Designing a minibinder against a bacterial four-helix bundle protein

A phenylalanine sits in a loop of the target, a bacterial four-helix bundle protein, within a site built mostly from helices. The binder has 68 residues and meets this site with two helices and their connecting loop.

Target sequence: MHKYRDLKVWQRAMAFTITIYHESRAWPDSEKFGLISQIRRAATSIPLNIAEGSGSSSNKDFCRFLEIALRSTYEVMTAMDIAHGLEYLSTERTDILLAEADEIAAMIVGLMKSLGWEKAARPA

Starting binder: SLKKMLKELNRLDDRMDEILDEIKANGKKPSEEQVKELKKAHQEDQRLYQRIQRRLARGDDDDDDDDD

In silico complex, binder last:
């Protein structure tokens, strides 16, 4: 069961999760069960849902897990914007991390499209 | 109890942080065992977090935990 480990998006999501844990270590202890908990839970969810989806019996099920991973990616982005607004995260670090999250989101969408996912309900 | 559940949530977060540090330190793809351990800790964390949120939504912040 090593197929997901070769997926580039999974590898990047794992590295991104590690980065989020390290970045949030410096945030105030008052956020331990608030923003820190929320961003870490969302970040960890990304690679784990990619991995779980890859073991699915159908492409449709795989895409269902990838949609969860995608939503979690956007949750991390929102949490980073909040952290930046609260001055826990510098503008420079926020920009770097948001660019990586954008890349991961694009890779998830690309994988879903390769599996037959259709963006039927999304207006431009 | 809420205090007991928050203590356990912190332990799970520390465990996940430790697993991720080990993965980074080795410089290799995480082993299947490491991913499985991370998944287990994450699932426990999510379940406990949901219980805490339900407790807080009821306005109950004292020790009336009966899950054991």
């Amino acid at each position: 069961m090593h197929k997901y480990r070769d997926l580039k998006v999974w590898q990047r999501a794992m590295a991104f999760t590690i980065t989020i844990y390290h970045e949030s270590r410096a945030w105030p202890d008052s956020e331990k069960f608030g923003l820190i908990s929320q961003i870490r839970r969302a970040a960890t969810s990304i690679p784990l849902n990619i991995a779980e989806g890859s073991g699915s019996s159908s492409n449709k099920d795989f895409c269902r897990f990838l949609e969860i991973a995608l939503r979690s990616t956007y949750e991390v982005m929102t949490a980073m914007d909040i952290a930046h607004g609260l001055e826990y995260l510098s503008t420079e670090r926020t920009d770097i991390l948001l660019a990586e999250a954008d890349e991961i989101a694009a890779m998830i969408v690309g994988l879903m499209k390769s599996l037959g996912w259709e963006k039927a309900a999304r207006p431009a | 109890s809420l205090k007991k559940m928050l203590k356990e949530l912190n332990r799970l977060d520390d465990r996940m942080d430790e697993i991720l540090d080990e993965i980074k330190a080795n410089g290799k793809k995480p082993s299947e065992e490491q991913v499985k351990e991370l998944k287990k800790a994450h699932q426990e964390d999510q379940r406990l977090y949901q219980r805490i949120q339900r407790r807080l939504a009821r306005g109950d912040d004292d020790d009336d935990d009966d899950d054991d």

Every structure and change in binding here is a computed prediction, unconfirmed by measurement. Each round edits the baseline, meaning the best binder so far.

Is there any binding benefit from aspartate 17 to glutamate with tyrosine 49 to aspartate? Yes, a predicted benefit, and both edits enter the baseline. On the first helix, Glu17 keeps the contacts with target Tyr21 and Arg25 and adds a salt bridge to Arg40, probably through its longer reach. On the second, Asp49 adds a salt bridge to target Arg41, where tyrosine only packs. Binder Met16 leaves target Tyr21. Either acid could account for the gain.

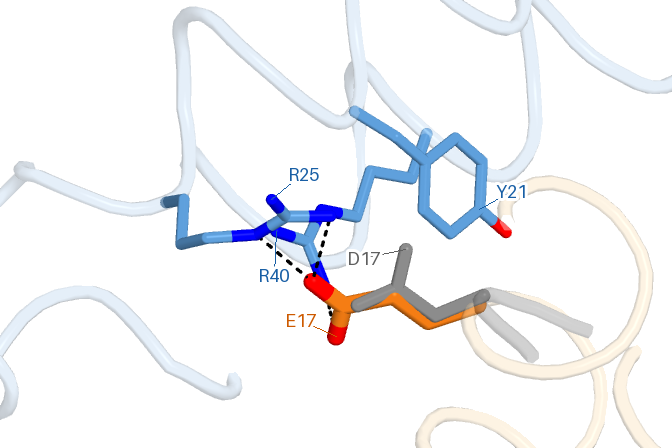
Aspartate 17 (gray) to glutamate (orange), with target Tyr21, Arg25 and Arg40 in blue. Each close-up shows one of several predicted models, with close polar atoms joined by dashes; only those that persist from model to model count as bonds in the text.

Is lysine 29 to alanine with glutamate 32 to asparagine predicted to improve on the baseline? No, it is roughly equal and is not kept. In the binder's loop, Ala29 gives up the salt bridge to target Asp6, while nearby Asn32 gains a hydrogen bond to target Arg5. Binder Asp14 also loses its bridge to target Lys32. These changes may be minor or may offset each other.

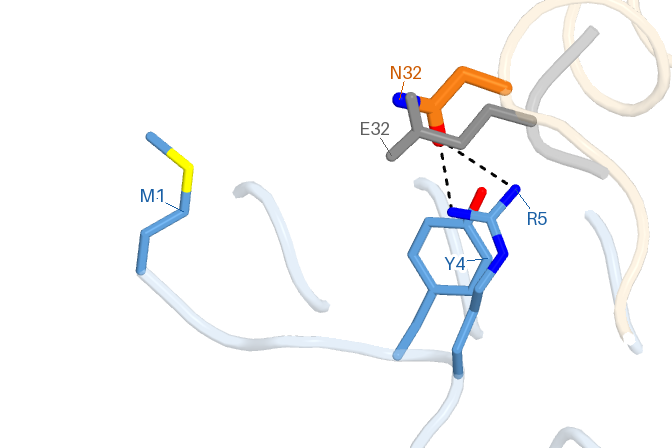
Glutamate 32 to asparagine, near target Met1, Tyr4 and Arg5.

What verdict describes the predicted effect of leucine 20 to valine with aspartate 45 to tryptophan? Decline, and a large one, so the baseline stands. The shorter Val20 still meets target Ile18 and Tyr21 but misses Thr17. On the second helix, Trp45 lies against target Arg41 without the former salt bridge, and several contacts elsewhere disappear. The lost charge pair is a plausible cause, though neither edit is tested alone.

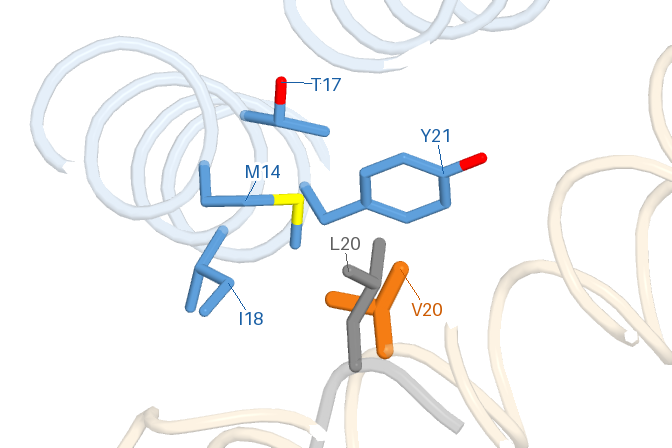
Leucine 20 to valine, beside target Thr17, Ile18 and Tyr21.

Does leucine 6 to phenylalanine with lysine 29 to aspartate impair binding? No, predicted binding is left intact, and the baseline stays. Like leucine, Phe6 rests on target Phe33, the loop phenylalanine. Asp29 loses the bridge to target Asp6, while binder Met16 regains target Tyr21. Tolerance of a reversed charge suggests that this bridge contributes little.

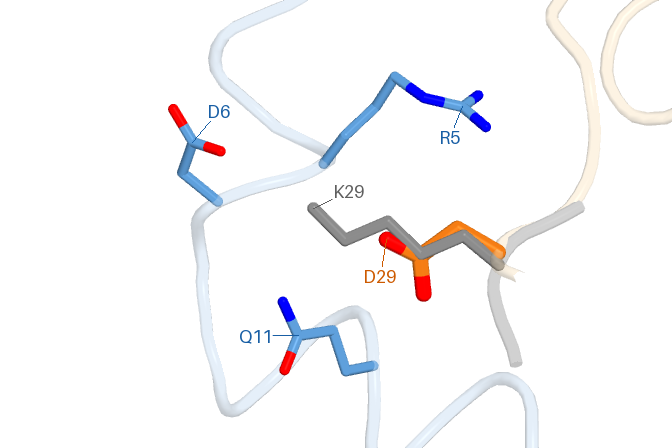
Lysine 29 to aspartate, near target Arg5, Asp6 and Gln11.

Is lysine 39 to valine with glutamine 46 to tryptophan likely to hurt the interaction? Yes, it is predicted to, and these second-helix edits are dropped. Val39 retains target Leu48, but Trp46 only grazes target Arg41, against which glutamine packs, and binder Leu38 loses target Thr44. Valine's poor fit in helices or tryptophan's bulk may be responsible.

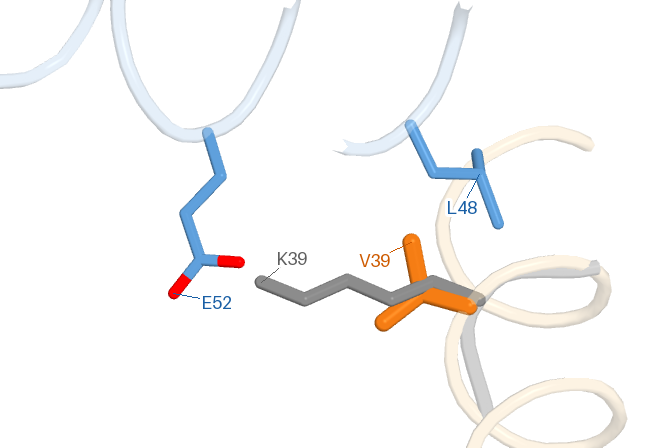
Lysine 39 to valine, with target Leu48 and Glu52.

Does any benefit come from leucine 6 to tyrosine with aspartate 13 to methionine? Yes, a computed benefit, and both first-helix edits are carried forward. Tyr6 stays against target Phe33. In the outgoing baseline Asp13 merely brushes target Tyr21, whereas Met13 nestles against target Lys32, Phe33 and Ser37. A flexible, nonpolar side chain seems to suit this patch, although the tyrosine may share the credit.

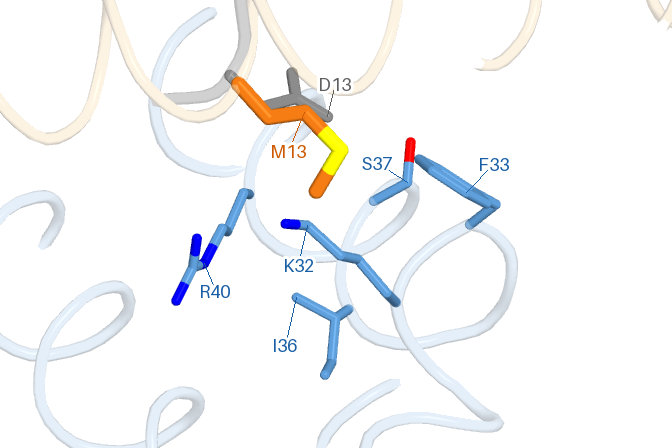
Aspartate 13 to methionine, among target Lys32, Phe33 and Ser37.

Would asparagine 10 to serine with proline 30 to alanine be an improvement? No, the prediction is about level, and neither is adopted. Ser10 preserves asparagine's hydrogen bond to target Lys32 and its contact with Phe33. Ala30 loses target Trp10 but keeps the hydrogen bond to Arg5, which comes from the backbone and needs no particular side chain. Binder Lys24 gains a hydrogen bond to target His22.

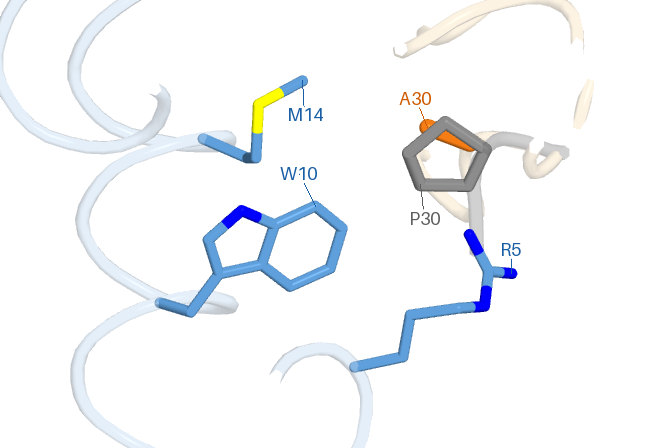
Proline 30 to alanine, near target Arg5, Trp10 and Met14.

What effect is expected from aspartate 21 to glutamate with glutamate 32 to valine? None, so the baseline holds. Glu21 repeats aspartate's hydrogen bond to target His22 and salt bridge to Arg25, suggesting that either acid serves. Val32 settles against target His2, which glutamate hardly reaches. Binder Met16 picks up target Thr44, and binder Glu17 loses its packing against target Arg25.

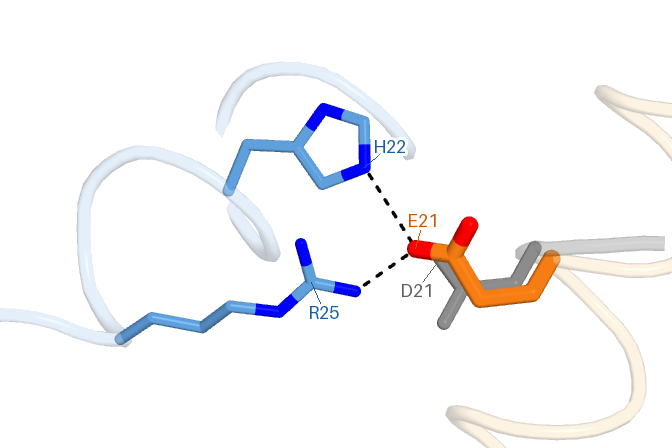
Aspartate 21 to glutamate, with target His22 and Arg25.

Does leucine 20 to glutamine with aspartate 45 to asparagine impair binding? Yes, predicted binding is severely impaired, and the pair is discarded. The variant cannot be placed reliably on the target, so its contacts are unknown. Glutamine puts a polar group where leucine meets target Ile18 and Tyr21, and asparagine removes the charge facing target Arg41. Both edits roughly preserve size, which points to chemistry as the cause.

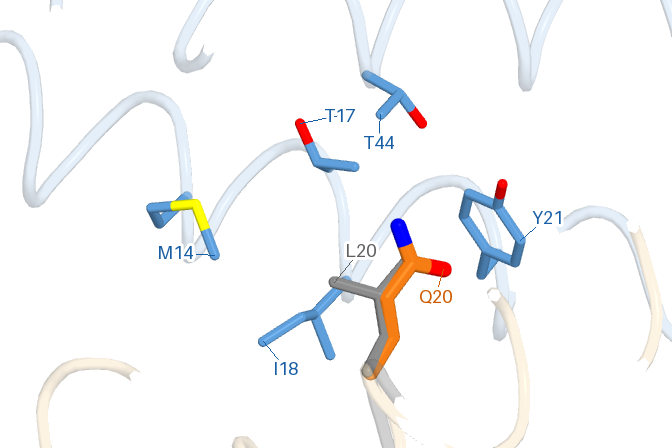
Leucine 20 to glutamine, with the variant overlaid on the earlier pose near target Ile18 and Tyr21.

Is glutamate 17 to arginine with aspartate 45 to tyrosine likely to hurt? Yes, the modelled interaction suffers greatly, and the baseline remains. The binder adopts a different pose, with Arg17 against target Tyr74 and Tyr45 against target Arg71 and Glu75. The original acids' bridges to target Arg25, Arg40 and Arg41 are gone. Presenting a positive charge to those arginines probably helps make the original pose unfavorable.

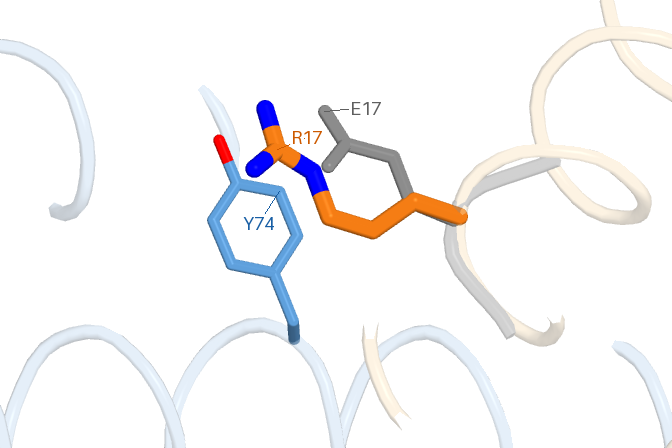
Glutamate 17 to arginine beside target Tyr74, with the old binder overlaid on the new pose.

Is anything gained from lysine 29 to glutamine with aspartate 49 to tyrosine? No benefit and no harm are predicted, and neither edit is kept. Gln29 exchanges the bridge to target Asp6 for a hydrogen bond to the backbone of target Arg5. Tyr49 stays against target Arg41 without a salt bridge, and its new hydrogen bond to target Gln38 may compensate.

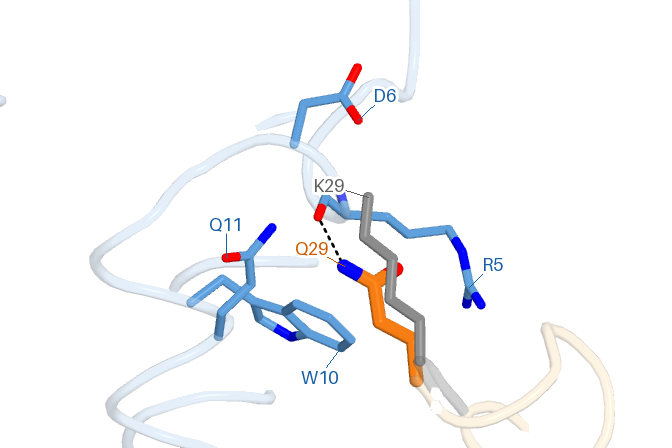
Lysine 29 to glutamine, near target Arg5, Asp6 and Trp10.

Is tyrosine 6 to valine with aspartate 45 to tyrosine predicted to beat the baseline? No, it is a large step backward and is set aside. Val6 still touches target Phe33. Tyr45 hydrogen-bonds to target Ser37 in place of the bridge to Arg41, and binder Asp49 loses that arginine too. The disruption around target Arg41 looks the likelier cause, though the smaller valine could contribute.

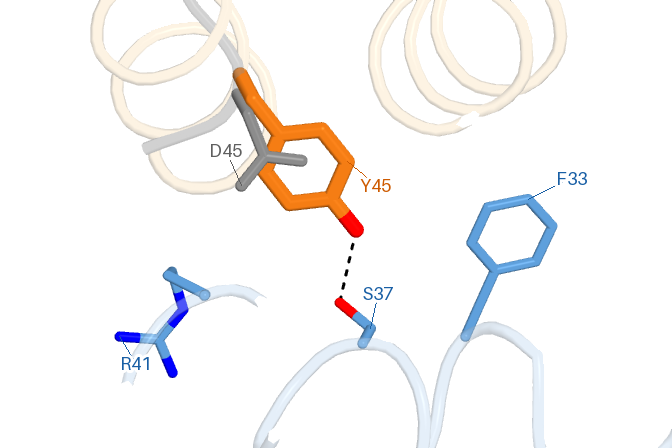
Aspartate 45 to tyrosine, with target Phe33, Ser37 and Arg41.

What, is the computed consequence of lysine 24 to tryptophan with lysine 39 to tyrosine? None, and the baseline is unchanged. Trp24 keeps target Ile18 and also reaches His22. Tyr39 keeps target Leu48 and trades the salt bridge to Glu52 for packing and a hydrogen bond. The rings appear to substitute for the lysines without adding anything useful.

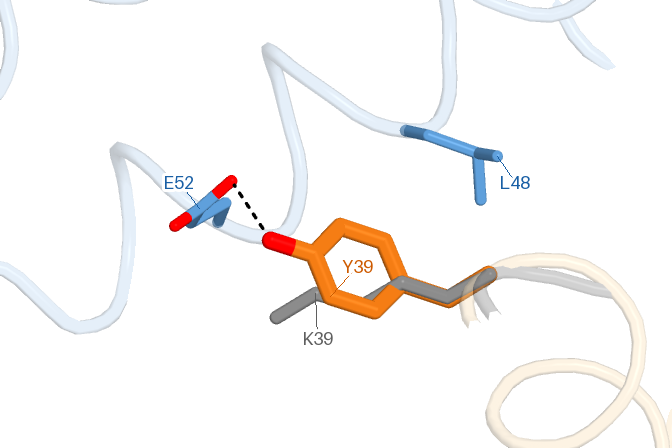
Lysine 39 to tyrosine, beside target Leu48 and Glu52.

Is binding impaired by glutamate 17 to glutamine with serine 31 to tryptophan? Yes, in the prediction, so neither goes forward. Gln17 retains target Tyr21 but, being neutral, cannot form salt bridges with Arg25 and Arg40. Binder Asp21 loses its bridge as well. In the loop, Trp31 meets target Trp10, while binder Pro30 parts from target Trp10 and Arg5. Lost charge or a disturbed loop could explain the decline.

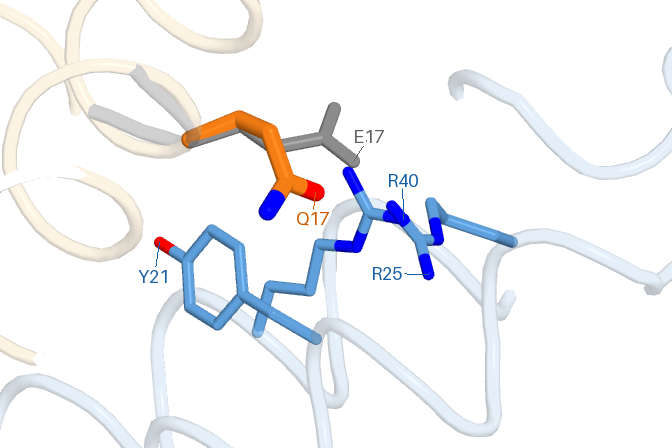
Glutamate 17 to glutamine, with target Tyr21, Arg25 and Arg40.

Would isoleucine 23 to arginine with glutamate 32 to glutamine hurt the interaction? Yes, it is expected to, and the baseline stands. Ile23 lies against target Met14, whereas Arg23 finds no lasting contact. Gln32 gains packing and a hydrogen bond with target His2. Since other edits at position 32 are tolerated, the lost nonpolar contact is the more probable cause.

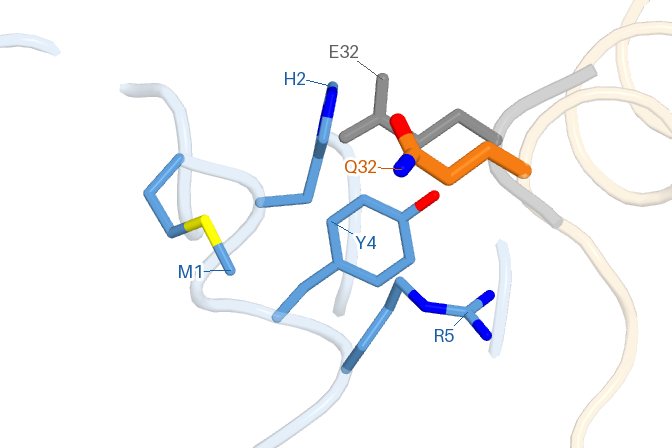
Glutamate 32 to glutamine, near target Met1, His2, Tyr4 and Arg5.

Is there any benefit in lysine 24 to glutamate with histidine 42 to asparagine? The prediction shows neither benefit nor harm, so both are left out. Glu24 keeps target Ile18 and adds a hydrogen bond to His22. Asn42 loses target Arg41 but holds Thr44 and Leu48 and hydrogen-bonds to Ser45. Binder Lys28 replaces Leu20 against target Ile18, and binder Glu32 pairs with target Arg5. Gains and losses may cancel.

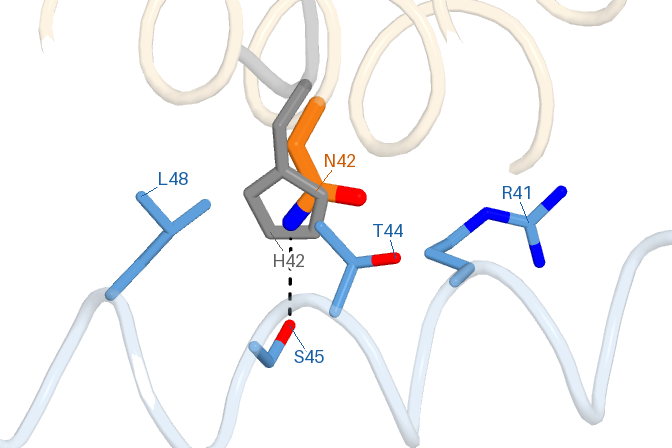
Histidine 42 to asparagine, among target Arg41, Thr44, Ser45 and Leu48.

Is serine 31 to threonine with aspartate 49 to tyrosine a predicted improvement? No, it is roughly equal, and the baseline stays. Thr31, like serine, scarcely reaches target Arg5. Tyr49 again lies against target Arg41 without the salt bridge. That bridge therefore seems dispensable, hinting that the first round's gain owes more to Glu17.

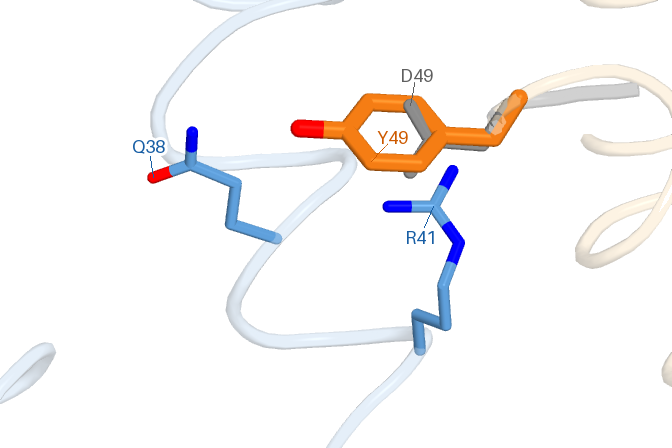
Aspartate 49 to tyrosine, with target Gln38 and Arg41.

The best design carries leucine 6 to tyrosine, aspartate 13 to methionine, aspartate 17 to glutamate and tyrosine 49 to aspartate. It is predicted to bind far better than the start, with a confidently modelled interface.

Final binder: SLKKMYKELNRLMDRMEEILDEIKANGKKPSEEQVKELKKAHQEDQRLDQRIQRRLARGDDDDDDDDD

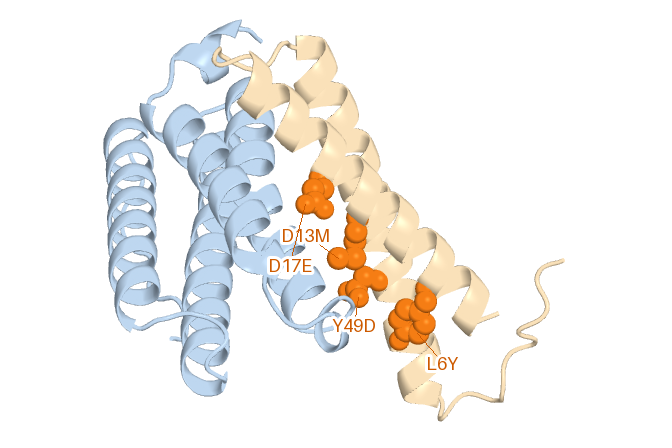
The final complex, with the target pale blue, the binder pale orange and the changed side chains as orange spheres.

The predictions favor acids facing the target's arginines: binder Glu17 at target Arg25 and Arg40, and binder Asp45 at target Arg41, with either acid serving at binder position 21. Every variant lacking Asp45 fares far worse, although each carries another edit. They also favor nonpolar packing, with binder Met13 and Tyr6 around target Phe33, Leu20 against target Ile18 and Tyr21, and Ile23 against target Met14.

Binder positions 24, 29 and 49 appear forgiving, and extra contacts at 24 or 32 bring no predicted gain. As far as paired edits can show, the things to avoid are removing the negative charge at 17 or 45, shortening Leu20, and putting polar or charged side chains at 20 or 23.